Client: Which surface of the target does this minibinder cover? The target is an anti-sigma factor antagonist from Eubacteriales, and the binder has 75 residues.

Target: MSLVIDKQYDGFNKRWSMQLAGEVDIYTAGQLKESFTSMLEEKKDTIEIDAKDLEYIDSTGLGVLIGVLKKLKEEDKNVIILNIKPSIKKLLHITGLDKIFIIE

Starting binder: SRRAEIREVAHFLAAVNFGGPSGNPPDFRLRDRATVRRRLERVRDYASDFYDFLAARFGLTRDELIDEMLDILRE

In silico complex, binder last:
Amino acid sequence: MSLVIDKQYDGFNKRWSMQLAGEVDIYTAGQLKESFTSMLEEKKDTIEIDAKDLEYIDSTGLGVLIGVLKKLKEEDKNVIILNIKPSIKKLLHITGLDKIFIIE
Amino acid sequence: SRRAEIREVAHFLAAVNFGGPSGNPPDFRLRDRATVRRRLERVRDYASDFYDFLAARFGLTRDELIDEMLDILRE
Repeated sequence: MSLVIDKQYDGFNKRWSMQLAGEVDIYTAGQLKESFTSMLEEKKDTIEIDAKDLEYIDSTGLGVLIGVLKKLKEEDKNVIILNIKPSIKKLLHITGLDKIFIIE
Repeated sequence: SRRAEIREVAHFLAAVNFGGPSGNPPDFRLRDRATVRRRLERVRDYASDFYDFLAARFGLTRDELIDEMLDILRE
């Protein structure tokens, strides 16, 4: 089980650009949470996640995403998720999370 | 309906959280209710923000959500 995280602040669009590859589960969710913590300490801004290589996410990973969204909403910022595979999009839909994240 | 939505979520989460590589969760009818409840509560506690979101979505308390999922998985 592995997770690769690439992140960069896009000064032109005034948002974080993040790419997730692999799996977010109980073994890797901490890595993702630490990345969000570091990003928000640097600049609390909208996070755009490219999920084209995100193969899997469980409830612990979804909890990490909700946690960072709660913090971003304090500044009226968002989490945007791009290129999410159909199986994960279905998970967001049946849980209702598609209503709080921006899914493109 | 709300019950149908909870059922879909309960079975999907059981497969995700307890299904292992096969995606086939245990038959929770074969275990005593208290043991199954403790397993569900442990997952809820590790993923508390997610389960708080679900409980709010379905108009349930955290404990009521676990009771509904438990009843569904053992029906």

Consultant: It covers a largely hydrophobic patch formed by target helices and adjoining loops, with some polar and charged side chains, mainly using its own first and third helices. All structures and outcomes here come from computation, not experiment.

Client: With the start as our working design, what is the expected affinity change for F50V?

Consultant: A decrease. In binder helix 3, F50 rests against target S59, L62, I66, T95 and L97. The valine variant has no reliable modelled placement, so I can only infer that this short, branched side chain fills the site poorly.

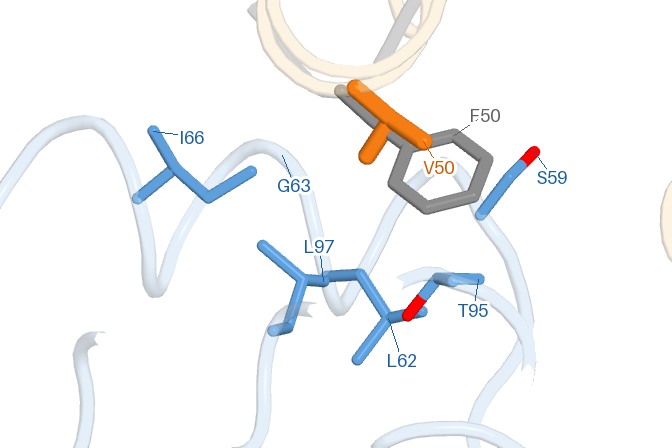
F50V is shown with the old side chain gray, the new one orange, and target residues including L62, I66 and L97 blue. In every panel, a dashed line is a polar contact in that particular model; the text follows the consensus of the predictions, so the two can differ.

Client: Is L54F harmful or helpful?

Consultant: Harmful, the prediction says. L54, also in helix 3, touches target T95. A ring may be too bulky there, but the variant's placement is too uncertain to tell.

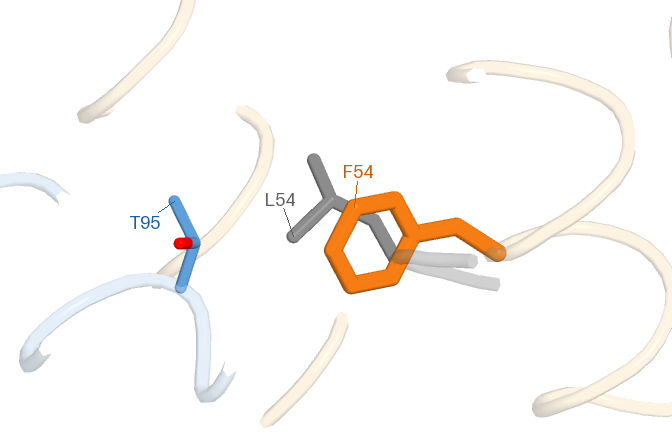
L54F is shown beside target T95.

Client: Does predicted binding rise after E8M?

Consultant: No, it stays flat. Either side chain reaches target I94 from helix 1. Binder Y46 picks up target A29, G30 and K33 without evident benefit, and E8 stays.

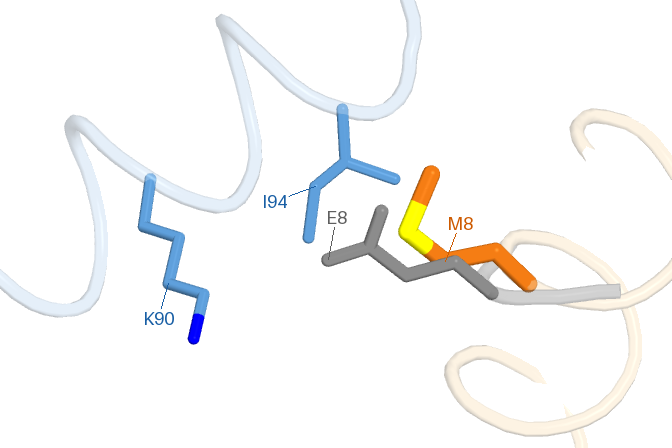
E8M is shown with target K90 and I94.

Client: Does E8D leave binding intact?

Consultant: Yes, essentially untouched in the prediction. The shorter acid still meets target I94, though binder V16 stops packing against target Y56. The edit is not kept.

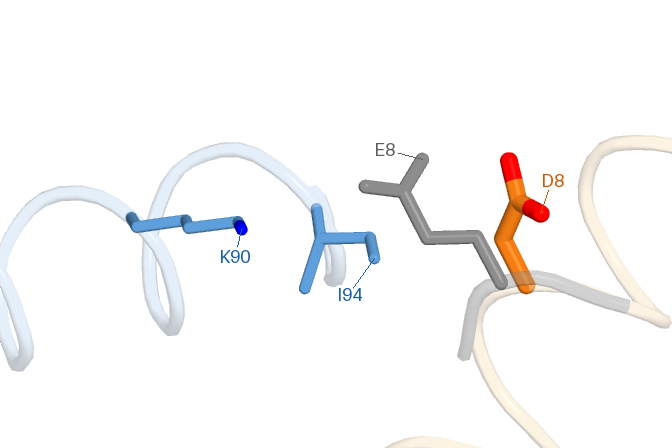
E8D appears beside target K90 and I94.

Client: What affinity change is expected for V9I?

Consultant: None to speak of. Both hydrophobic side chains meet target I94 from helix 1, so the extra carbon seems to add little. Binder R57 loses touch with target G96, and we retain V9.

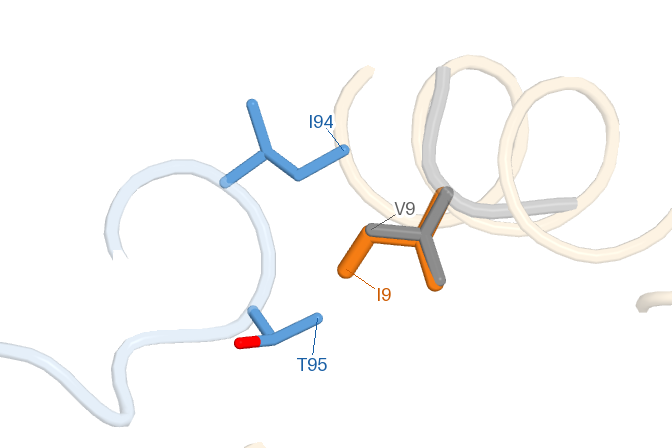
V9I is drawn with target I94 and T95.

Client: Does D49Y help or harm?

Consultant: It is predicted to harm. D49 in helix 3 lies against target G63 and I66 and forms a salt bridge with target K70. Tyrosine removes the charge and adds bulk. Either could matter, but the variant has no dependable bound structure to inspect.

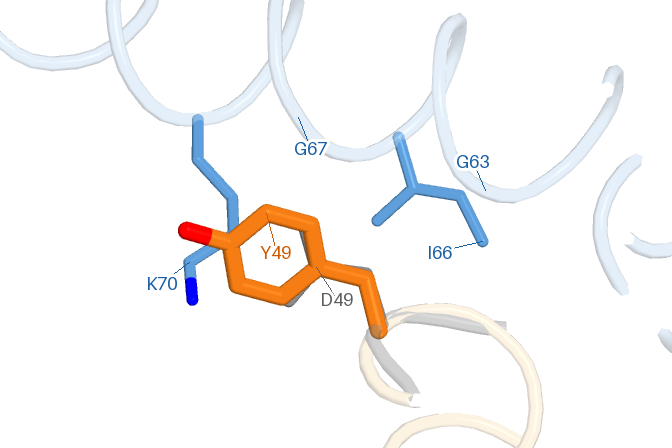
D49Y is shown with target G63, I66, G67 and K70.

Client: Does binding rise after N17D?

Consultant: Yes, predicted binding rises, and this becomes the working design. N17 in helix 1 hydrogen-bonds to target S59. Aspartate keeps that bond and adds another to the serine's backbone, while binder Y46 gains contact with target T60. A carboxylate is a good hydrogen-bond acceptor, which plausibly outweighs the like charge of target D58 nearby.

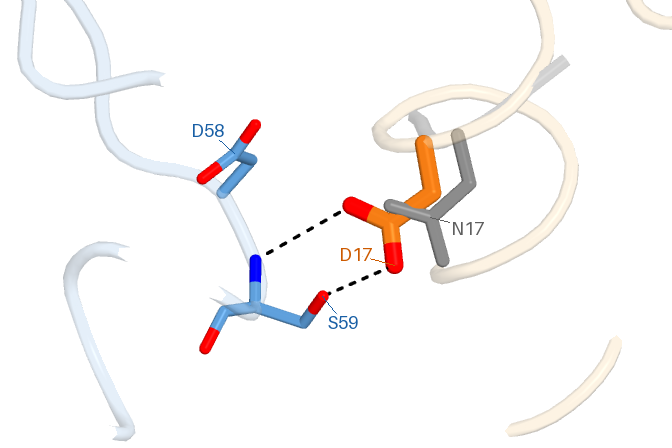
N17D appears with target D58 and S59.

Client: Does F50L leave binding intact?

Consultant: Yes, and it greatly improves predicted binding, so it joins N17D in the working design. Leucine keeps target S59, L62 and I66 but gives up T95 and L97. Binder D17 now nestles against target S59, while binder F12, V16 and Y46 lose packing with target L91, Y56 and T60, respectively. Contacts alone hardly explain so large a gain. Perhaps leucine fits more comfortably than phenylalanine while offering the reach valine lacks.

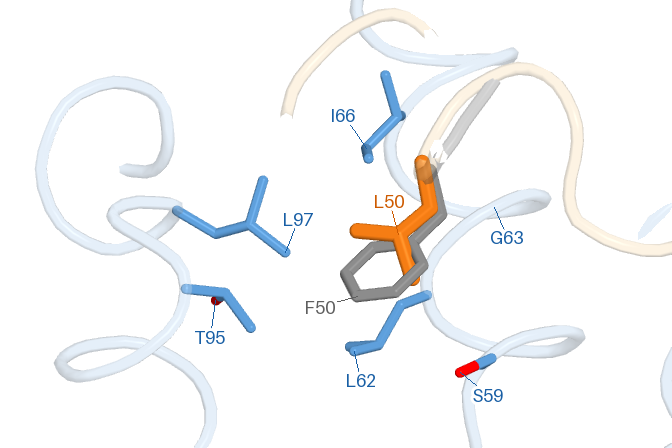
F50L is drawn among target S59, L62, I66, T95 and L97.

Client: What is the expected affinity change for R57E?

Consultant: A large decrease. From helix 3, R57 hydrogen-bonds to the target backbone at I94 and T95. Glutamate instead forms a salt bridge with target K99. Binder F12 also regains target L91, and binder D17 loses its packing against target S59. The new charge pair seems a poor substitute for arginine's ability to donate hydrogen bonds to backbone carbonyls.

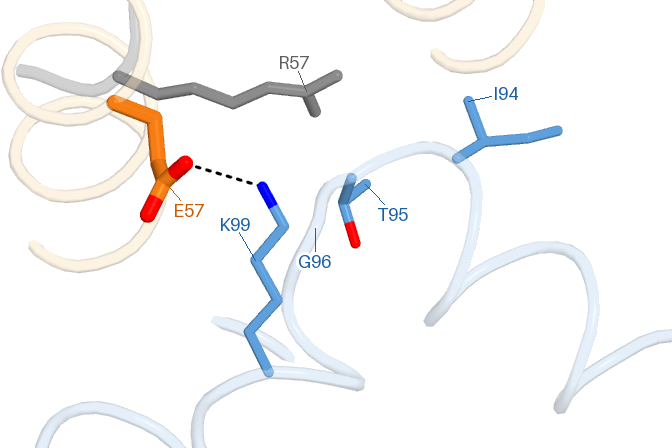
R57E is shown with target I94, T95, G96 and K99.

Client: Is A47Y harmful or helpful?

Consultant: Very harmful, by prediction. A47 sits in a binder loop against target S59. Tyrosine also reaches target T60, and binder F12 and R57 gain some packing. However, F12 leaves target K90, and binder D17 loses its bond to the target S59 backbone. The large ring probably disturbs that polar anchor.

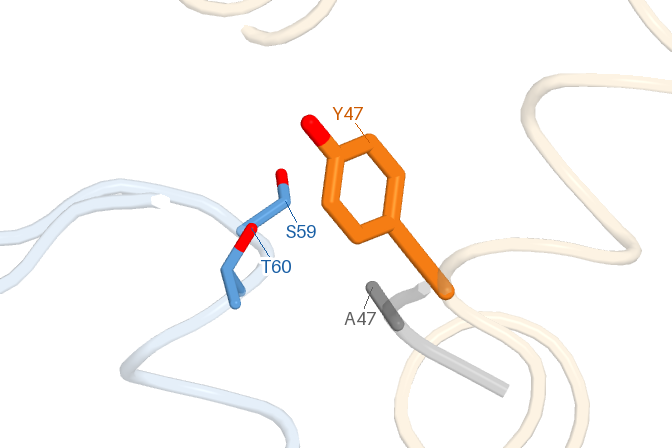
A47Y appears beside target S59 and T60.

Client: Does computed binding rise after F53I?

Consultant: No, it falls sharply. F53 in helix 3 lies against target G96, L97 and I100. Isoleucine keeps L97 and gains target I66, but loses G96 and I100. Binder L50 picks up target L97 too, yet this evidently cannot replace the ring's reach and broad face.

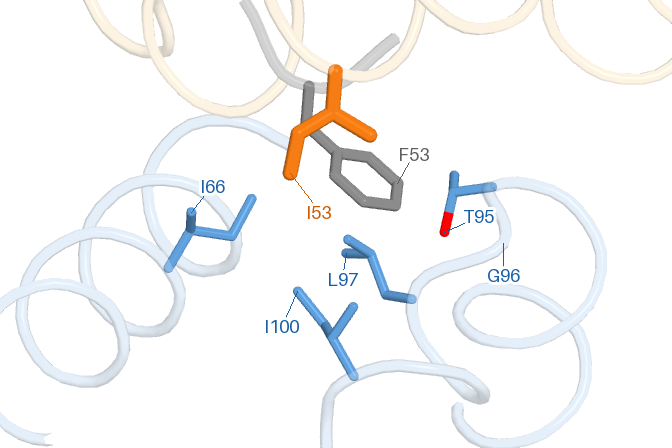
F53I is drawn with target I66, G96, L97 and I100.

Client: Does D17Q leave binding intact?

Consultant: No, it severely impairs predicted binding. Glutamine still touches target S59 and removes the like charge beside target D58, but the hydrogen bonds disappear. Binder F12 trades target K90 for L91, and binder Y46 regains target T60. Since asparagine and aspartate both bond to the serine, glutamine may simply be too long.

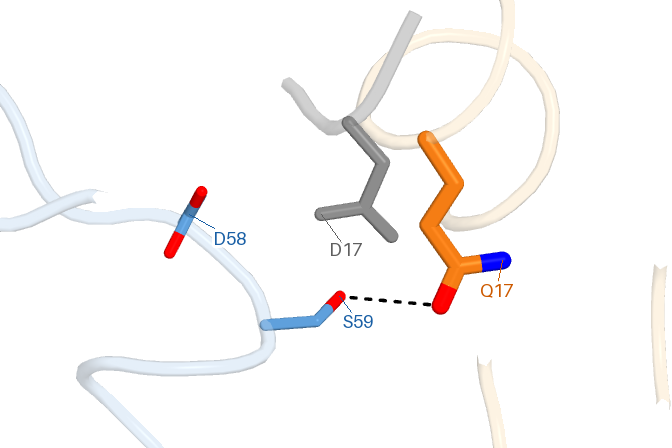
D17Q is shown beside target D58 and S59.

Client: What affinity change is expected for V16T?

Consultant: A large drop. V16 in helix 1 makes a backbone hydrogen bond to target Y56 and touches target D58 and L91. Threonine retains all but L91, which binder F12 now contacts, and binder D17 loses packing with target S59. The shapes are similar, so the likely cost is a hydroxyl where a methyl suits the hydrophobic neighbor.

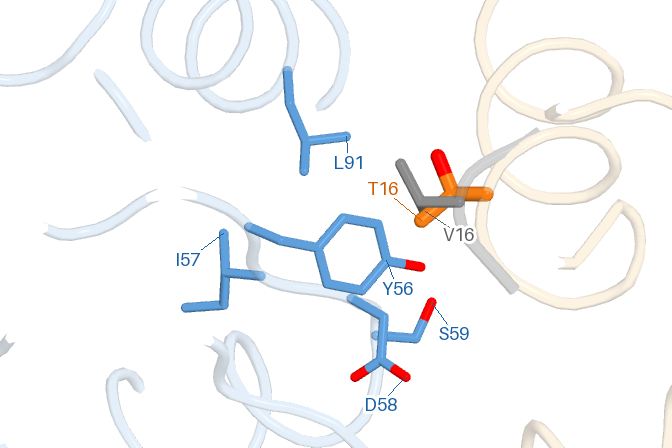
V16T appears with target Y56, D58, S59 and L91.

Client: Does E8F help or harm?

Consultant: Neither, according to the prediction. The ring meets target I94 just as glutamate does, suggesting a tolerant position. The working design keeps E8.

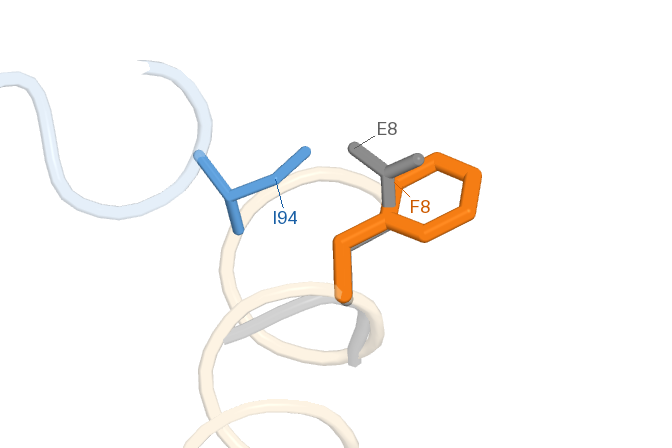
E8F is drawn beside target I94.

Client: Does binding rise after F12A+R31M?

Consultant: Yes, it is predicted to rise, and both edits enter the working design. In helix 1, alanine keeps the contact F12 has with target I94 but drops target K90, and binder E8 eases away from I94. Binder position 31, in a loop, makes no lasting target contact with either side chain. Removing the ring might let the helix settle, but the contacts don't explain the gain, and neither edit can be credited alone.

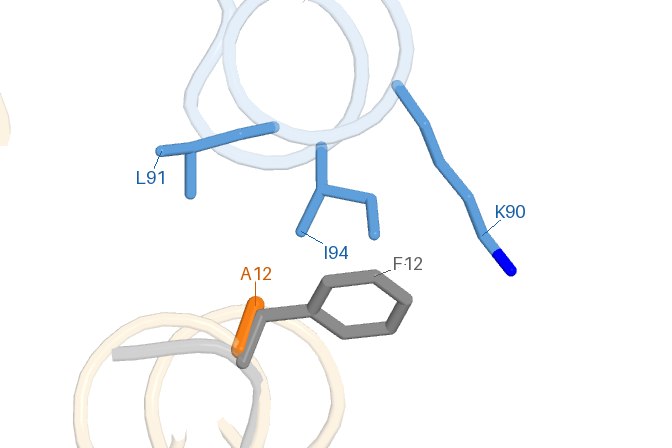
F12A is shown with target K90, L91 and I94.

Client: On this working design, does E8D leave binding intact?

Consultant: Yes, modelled binding is about the same. Either acid only grazes target I94, so shortening it presumably changes little. E8 stays.

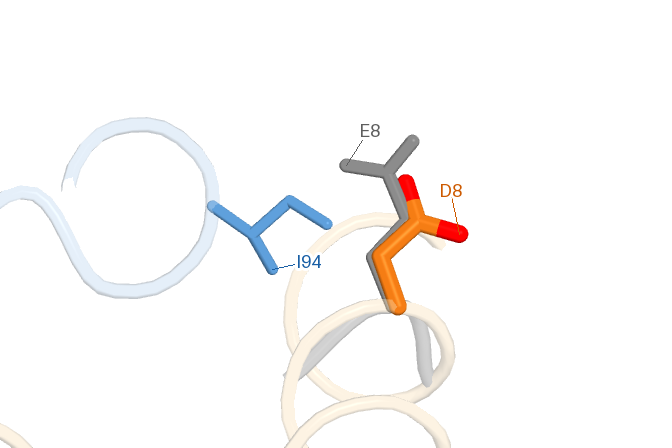
E8D appears beside target I94.

Client: Which design comes out best overall?

Consultant: The one carrying F12A+N17D+R31M+F50L. It is predicted to bind far better than the start, and its interface is modelled with confidence.

Final binder: SRRAEIREVAHALAAVDFGGPSGNPPDFRLMDRATVRRRLERVRDYASDLYDFLAARFGLTRDELIDEMLDILRE

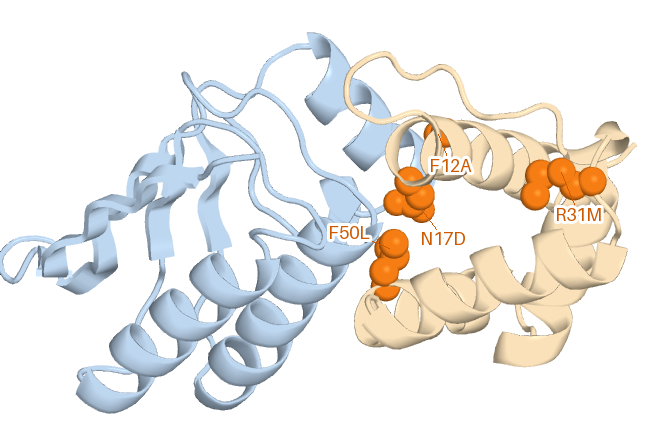
The whole final complex shows the target in pale blue, the binder in pale orange, and side chains that differ from the start as orange spheres.

Client: So what does this target want from a binder?

Consultant: The predictions favor well-fitted hydrophobic side chains flanked by polar anchors. On binder helix 3, that means leucine at 50 against target L62 and I66, phenylalanine at 53 reaching target G96, L97 and I100, and leucine at 54 against target T95. On helix 1, they favor nonpolar valine at 16 beside target L91.

For anchors, they favor a short acceptor, aspartate, at binder position 17 for target S59, and a donor, arginine, at 57 for the target backbone at I94 and T95. Aspartate at 49, opposite target K70, is preferred to tyrosine. Binder position 8 accepts every substitution tried, 9 takes valine or isoleucine, and A12 and M31 are supported only as a pair.

They argue against large rings at binder positions 47 and 54, valine at 50, isoleucine at 53, a hydroxyl at 16, a longer amide at 17 and charge reversal at 57. Added contacts alone are no guide: fit and well-placed hydrogen bonds appear to matter more.